# Minibinder substitutions against a YhcH/YjgK/YiaL family protein

The target is a YhcH/YjgK/YiaL family protein from Bacillales.

Target sequence: MILDKLTHLLESTVQPANIQRAVQFLAEEDFSSYELGKHIIDEEMFFFLSEYETNSVEDCFWESHQTYLDLHYILEGSEKVGYEQINRLTVKETYNEEKDAIFFTGEVHSTVSLNKGDVLVCFPQDGHMTGINTGNTVTKVRKVILKVKK

Starting binder sequence: GILLQQRFEIDEYSIVIRVDPDGDVFLYTNSDYTEENFTPEIRELKDEIERRAEEARTSEDIEEIKELARELAEAVVEALNQ

This is the structural model for those sequences.
Amino acid sequence: MILDKLTHLLESTVQPANIQRAVQFLAEEDFSSYELGKHIIDEEMFFFLSEYETNSVEDCFWESHQTYLDLHYILEGSEKVGYEQINRLTVKETYNEEKDAIFFTGEVHSTVSLNKGDVLVCFPQDGHMTGINTGNTVTKVRKVILKVKK
Amino acid sequence: GILLQQRFEIDEYSIVIRVDPDGDVFLYTNSDYTEENFTPEIRELKDEIERRAEEARTSEDIEEIKELARELAEAVVEALNQ
């Protein structure tokens, strides 16, 4: 799992080529003109533009992916994301090829806060629980979820 | 990713509905209710949400899906009360 500002990731030269290309795309693209939903870039990348309300941790879901890496780029609002290695989580729903997803149960021991301009990179071993309230209240999040072939 | 995730508190029940951009709908309750218990009406609501989620493009589309999710939660509670 990698967490940094988009601007810092652009300056990094140690990232894998697929992540470097993904970060460059996020930096160059103007997402304000896009509709919500799925947008295909090419054979290696596509993204979702999403808006949703955060929830209390008990109502959030653990997930991981196998075929694509996730880059979560916050455009507006904020959320907490739970992190855990998938070998420390209990499988709830086995891998679904159509969704490219595994779902899990488990306690949340670690969280990170994502704010506007933050990028979170999730690899296949990174169990992540998105959409957690940052405080006592539900807030709205607008984000890009960029899928990048592993 | 997540298109919509909403908690509905109806009577003594807590219903969490998650809708993903690819059209998948997940439902959690604080009861033993599962998809095996779906009536034809509940299944039709779930299927309609799935179709709309795949085609959603605007914030208004998301608000319409949220209203259908509320209807789904209400239908589940009605079934639980029988």

Every structure and every effect on binding described here is a computational prediction, not a measurement.

## R18Q/F26Y

With R18Q/F26Y, the binder is expected to bind less tightly than the starting design. The substitutions remove a positive charge from its second strand and add a hydroxyl to a ring on its third. Neither design can be placed reliably on the target, so contacts offer no explanation.

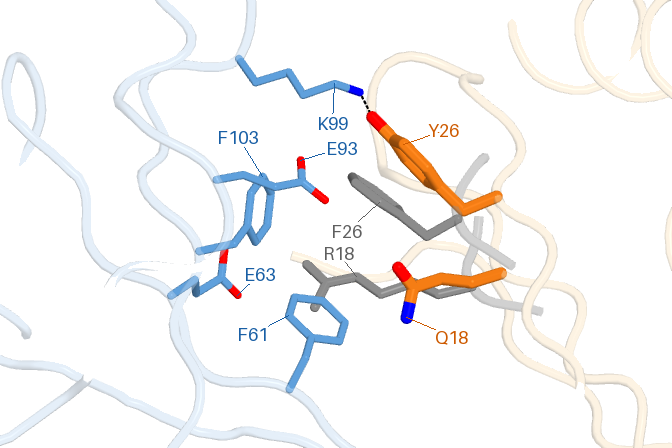
R18Q/F26Y near target F61, E63 and F103, with old side chains in gray, new ones in orange and target residues in blue. Each close-up shows one of several predicted models, with close polar atoms joined by dashes; the description keeps to bonds found in a majority of the models.

## Q5N/R57E

The predicted binding outcome for Q5N/R57E, compared with the running best, is a loss. The candidate shortens an amide on the binder's first strand and reverses a charge in a loop. Its position on the target is uncertain, and the start remains the running best.

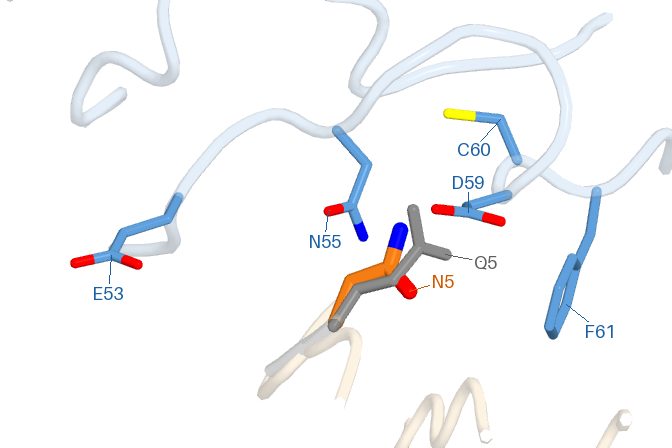
Q5N with target N55, D59 and F61.

## R57E

For R57E alone, the computed verdict is an impaired binder. The charge reversal is therefore unfavorable even without Q5N, though there is still no dependable pose to show why.

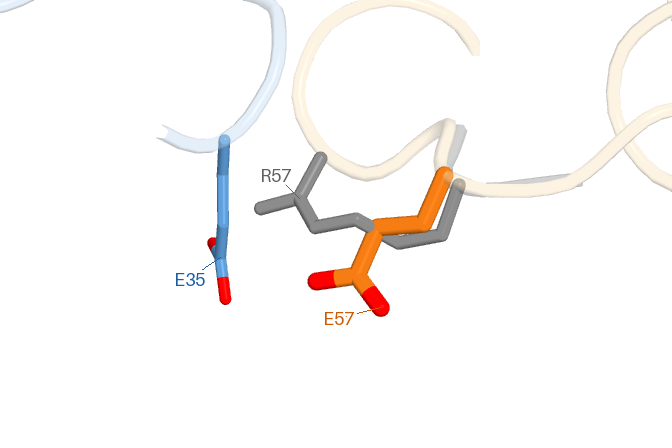
R57E beside target E35, with the old binder laid onto the new pose.

## D24S

The modelled effect of D24S on binding is favorable. The binder now takes a well-defined pose, in which S24, on its third strand, hydrogen bonds to target K99. A small, neutral hydroxyl may fit here better than a carboxylate, even beside a lysine, although the aspartate's contacts are unknown. D24S is carried forward.

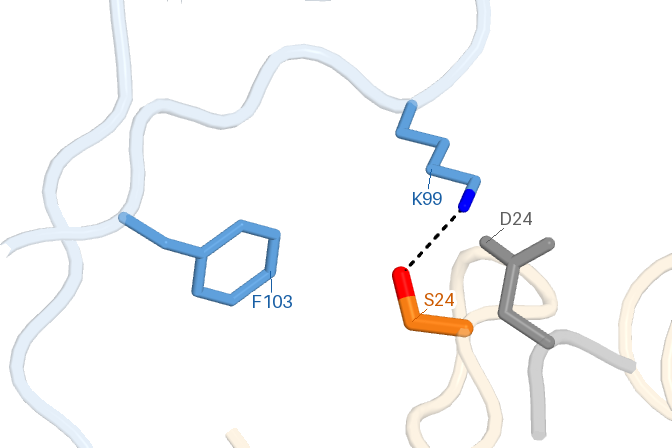
D24S with target K99 and F103.

## G1K/Y28Q

Set against the running best, G1K/Y28Q is predicted to bind worse. Beforehand, the backbone of binder G1 hydrogen bonds to target E63, and Y28 on the third strand rests against target F61. The candidate has no reliable pose. Either added bulk at the terminus or the missing ring could be responsible.

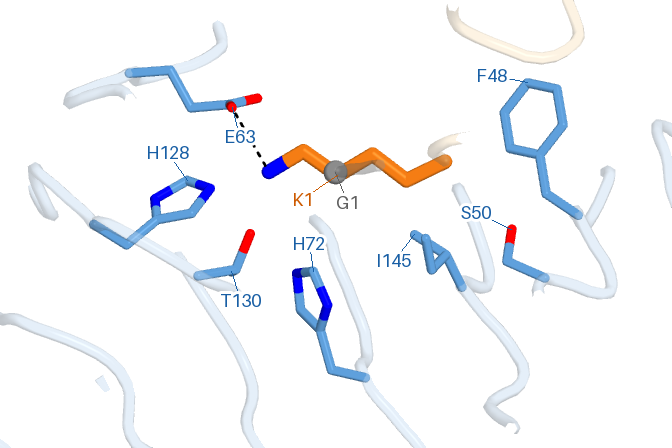
G1K among target E63, H72 and T130.

## F26P

In the prediction, F26P renders the binder far less sticky toward the target. Binder F26 reaches from the third strand to target F61 and F103, and with proline the pose becomes uncertain. Proline removes the aromatic ring and a backbone NH, so it probably harms both the hydrophobic contact and the strand beneath it.

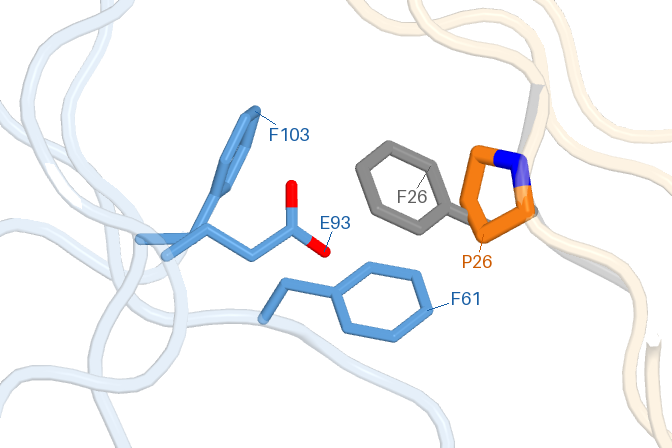
F26P near target F61 and F103, with the variant laid onto the earlier design's pose.

## R18K

With R18K, the binder is expected to bind less tightly. At this second-strand position, lysine keeps both the packing against target F61 and the salt bridge to target E63. Elsewhere, the binder gains contacts with target D59 and F61 but loses some with K38 and K99. Arginine's longer reach and broader charged group may support a better overall fit, so keeping the charge appears not to be enough.

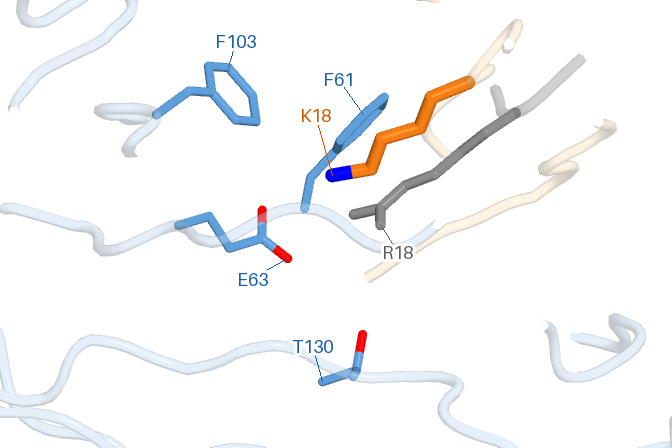
R18K with target F61 and E63.

## F26E

For F26E, the computed outcome relative to the running best is a loss of binding. The ring that lies against target F61 and F103 gives way to a carboxylate, and the binder can no longer be placed with confidence. Burying a charge against two phenylalanines is likely to be costly.

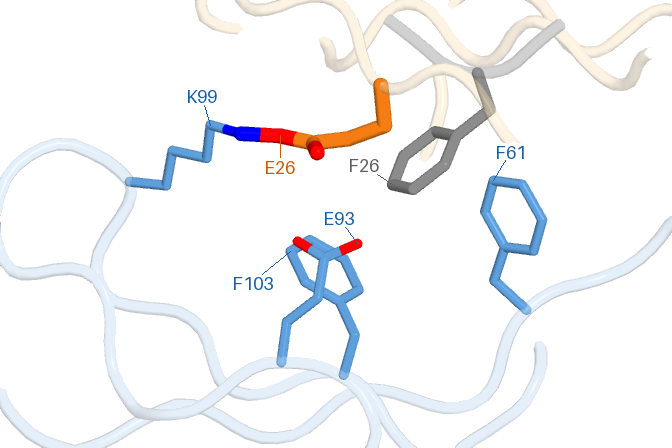
F26E near target F61, E93 and F103.

## R57Q

The predicted verdict on R57Q is an equivalent binder. In the running best, loop residue R57 leans on target K38, whereas glutamine only grazes the target stretch from E35 to H39. The positive charge seems dispensable in this setting, but the running best keeps R57.

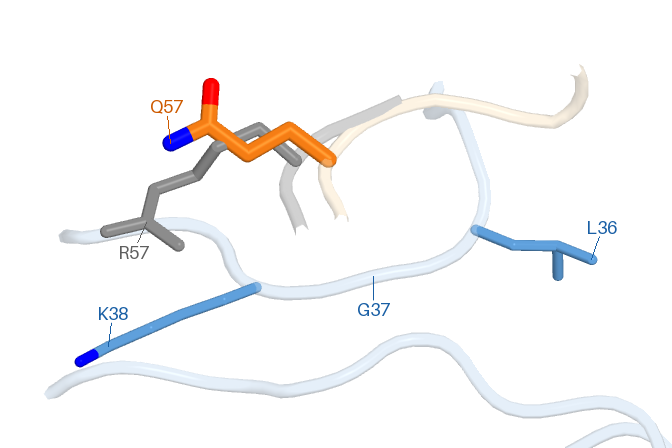
R57Q alongside target L36, G37 and K38.

## L4V

The computed effect of L4V on binding is neutral. Binder L4, on the first strand, only brushes target E51 and Y52, and valine makes no lasting contact. There is apparently little to lose by shortening this side chain. L4 stays.

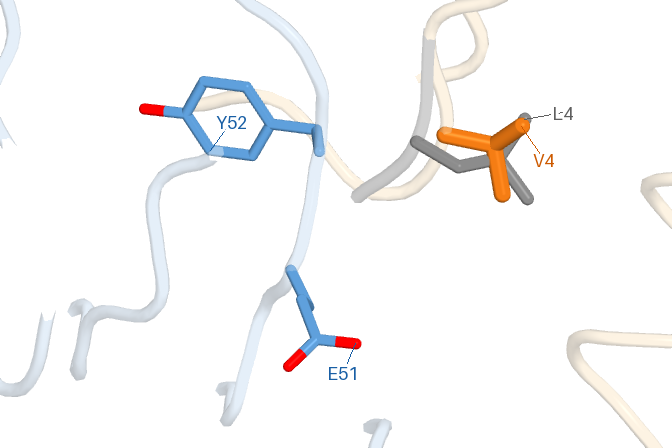
L4V near target E51 and Y52.

## F26L

Compared with the running best, F26L is predicted to bind better. Leucine sits against target F61 and F103 as phenylalanine does, but the pose shifts. Binder V16 now meets target F61, binder Q5 gains a backbone hydrogen bond to target N55, and binder R57 moves from target K38 to target E35. Backbone hydrogen bonds from binder G1 to target E63 and from binder A56 to target K38 disappear.

A smaller side chain that is still hydrophobic may let the binder's strands settle more comfortably around target F61. F26L joins D24S in the running best.

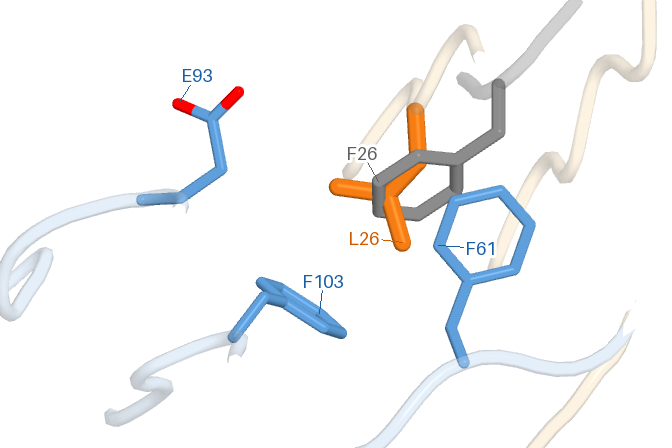
F26L with target F61, E93 and F103.

## I62E

As modelled, I62E makes the binder much less sticky toward the target. I62, in the binder's second helix, packs against target L36, while glutamate only skims L36 and E51. Binder R7 gains contact with target D59, and binder Q5 loses its packing against target N55. The likely cost is trading a hydrophobic contact for a charge near a leucine and another acid.

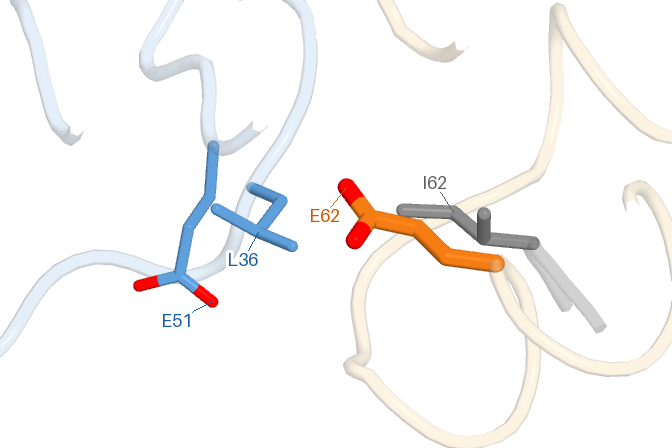
I62E with target L36 and E51.

## I62A

With I62A, binding is expected to be less tight. Alanine hardly reaches target L36, and binder D22 stops packing against target K99. A new hydrogen bond from binder S59 to target E51 and a salt bridge from binder K66 to target E53 do not compensate. Together with I62E, this suggests that position 62 needs nonpolar bulk and that a negative charge adds to the penalty.

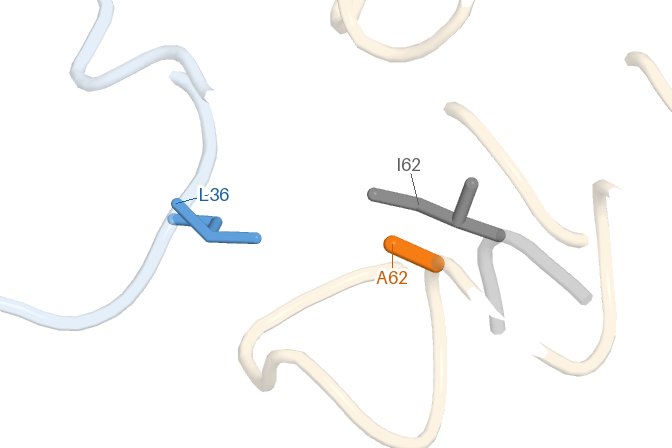
I62A beside target L36.

## L26Y

The modelled binding outcome for L26Y, against the running best, is a loss. Leucine touches both target F61 and F103, but tyrosine keeps only F103. Binder Y28 gains a hydrogen bond to target E93, while binder D22 loses its packing against target K99. The larger ring with its polar tip seems a poorer match for this hydrophobic patch.

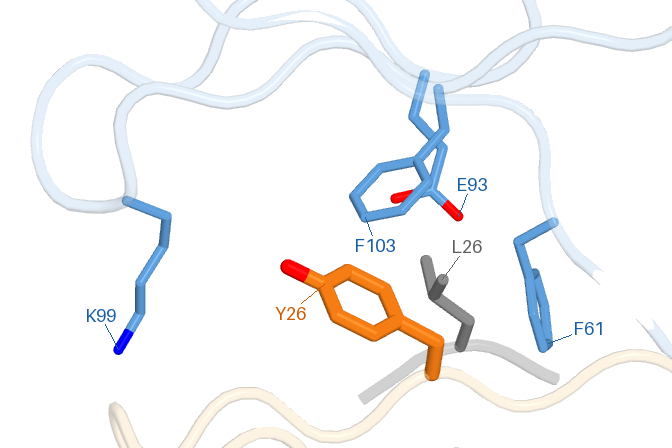
L26Y near target F61, E93 and F103.

## T58S

For T58S, the computed verdict is an improved binder. Threonine in this binder loop lightly touches target E35 and L36, and serine lightly touches only L36. The substitution removes a methyl group and keeps the hydroxyl, but the contacts do not explain the gain. T58S is carried forward with D24S and F26L.

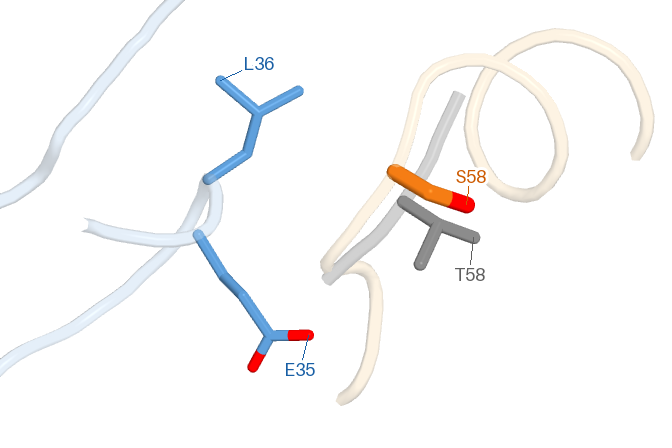
T58S near target E35 and L36.

## R57N

The predicted effect of R57N on binding is strongly detrimental. Binder R57 lies against target E35 and shares a main-chain hydrogen bond with target L36. Asparagine loses both, making only glancing contact along target E35 to H39. Binder Q5 also loses its hydrogen bonds to target N55 and D59, and binder V16 leaves target F61, while binder G1, Q5 and A56 form other hydrogen bonds.

Since glutamine is tolerated in an earlier running best, the shorter side chain or its backbone preferences may matter more than the lost charge.

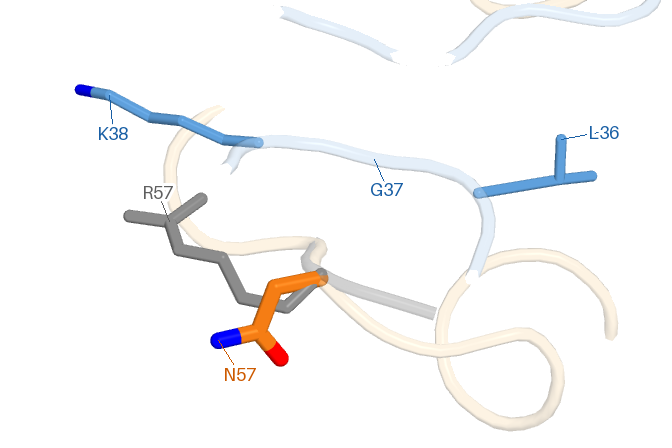
R57N near target L36, G37 and K38, with the old binder laid onto the new pose.

## I2K/R57M

Next to the running best, I2K/R57M is predicted to bind far worse. In the binder's N-terminal loop, K2 keeps the contact with target Y52 and adds a hydrogen bond to the backbone of target T130. Binder M57 preserves arginine's contacts with target E35 and L36. Among the changes elsewhere, binder D22 stops packing against target K99, but the contacts do not account for so large a drop, and neither substitution can be singled out.

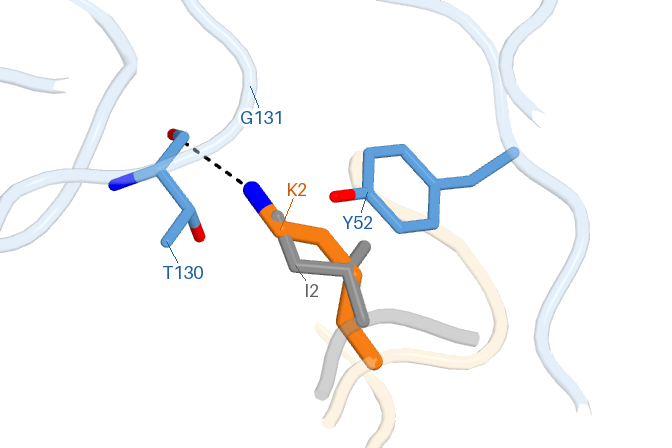
I2K with target Y52, T130 and G131.

## D22W

D22W is predicted to leave the binder much less sticky toward the target. Loop residue D22 packs against target K99 and holds it with a backbone hydrogen bond. Tryptophan touches target F46 and K99 but lacks that bond. Although binder I62 gains packing against target L36, binder Q5 loses its hydrogen bond to target N55 and binder V16 loses target F61. The bulky ring may push the strands away from their preferred fit.

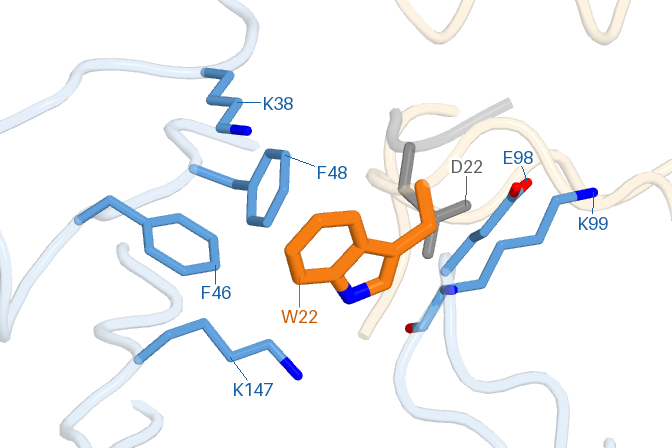
D22W among target F46, F48 and K99.

## I2Y/Y28N

With I2Y/Y28N, the binder is expected to bind more tightly. Binder Y2 retains the packing against target Y52, extends it to G131, and hydrogen bonds to target N55 and the backbone of E53. Binder N28 stays against target F61 but gives up K92. Binder G1 gains a backbone hydrogen bond to target T130, while binder Q5 loses its own to N55.

Tyrosine's combination of a ring and a hydroxyl is a plausible source of the gain, but neither substitution is tested alone. Both are kept.

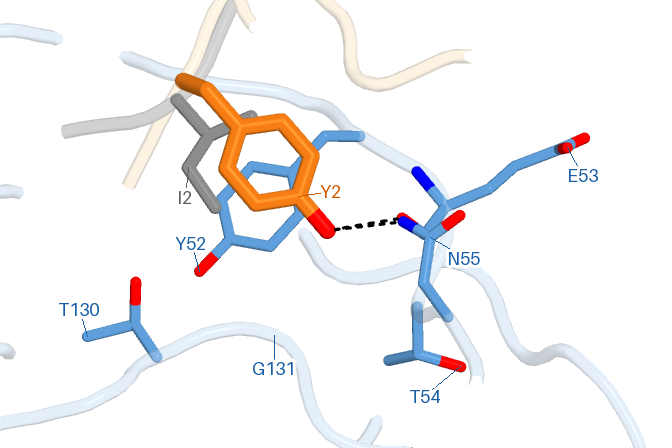
I2Y with target Y52, E53, N55 and G131.

## I2Y/D24S/F26L/Y28N/T58S

The best design overall carries these five substitutions. It is predicted to bind far better than the start, with a confidently modelled interface.

Final binder sequence: GYLLQQRFEIDEYSIVIRVDPDGSVLLNTNSDYTEENFTPEIRELKDEIERRAEEARSSEDIEEIKELARELAEAVVEALNQ

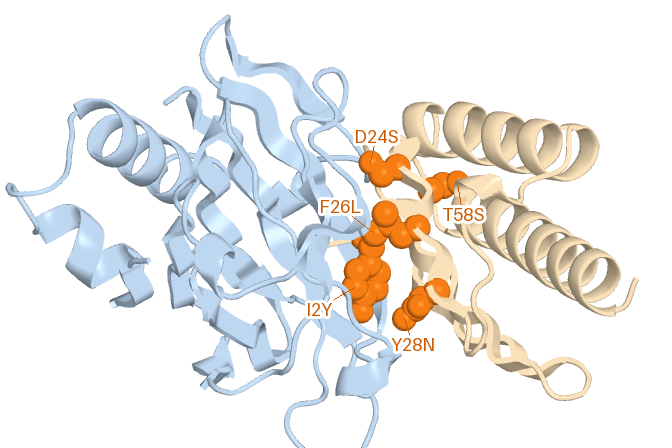
The whole final complex, with the target in pale blue, the binder in pale orange and side chains that differ from the start as orange spheres.

## What this target wants from a binder

The predictions favor a binder whose strands gather around target F61, which is contacted by binder Q5, V16, R18, L26 and N28. Position 26 also meets target F103 and does best with a moderately sized hydrophobic side chain: leucine ranks above phenylalanine, while tyrosine, glutamate and especially proline are worth avoiding.

Around that patch, the favored design forms salt bridges from binder R7 to target D59, from binder R18 to target E63 and from binder E54 to target K99. Arginine is preferred to lysine at position 18. Near target K99, the predictions favor aspartate over bulky tryptophan at binder position 22, and serine over aspartate at 24. They also favor tyrosine at position 2, against target Y52, when paired with asparagine at 28.

Along target E35 and L36, binder R57 supplies packing and a main-chain hydrogen bond. Glutamine is tolerated there in an earlier design, but glutamate and asparagine are disfavored. Nearby, the predictions prefer serine to threonine at binder position 58, and a bulky nonpolar residue such as isoleucine at 62, where alanine and particularly glutamate are best avoided.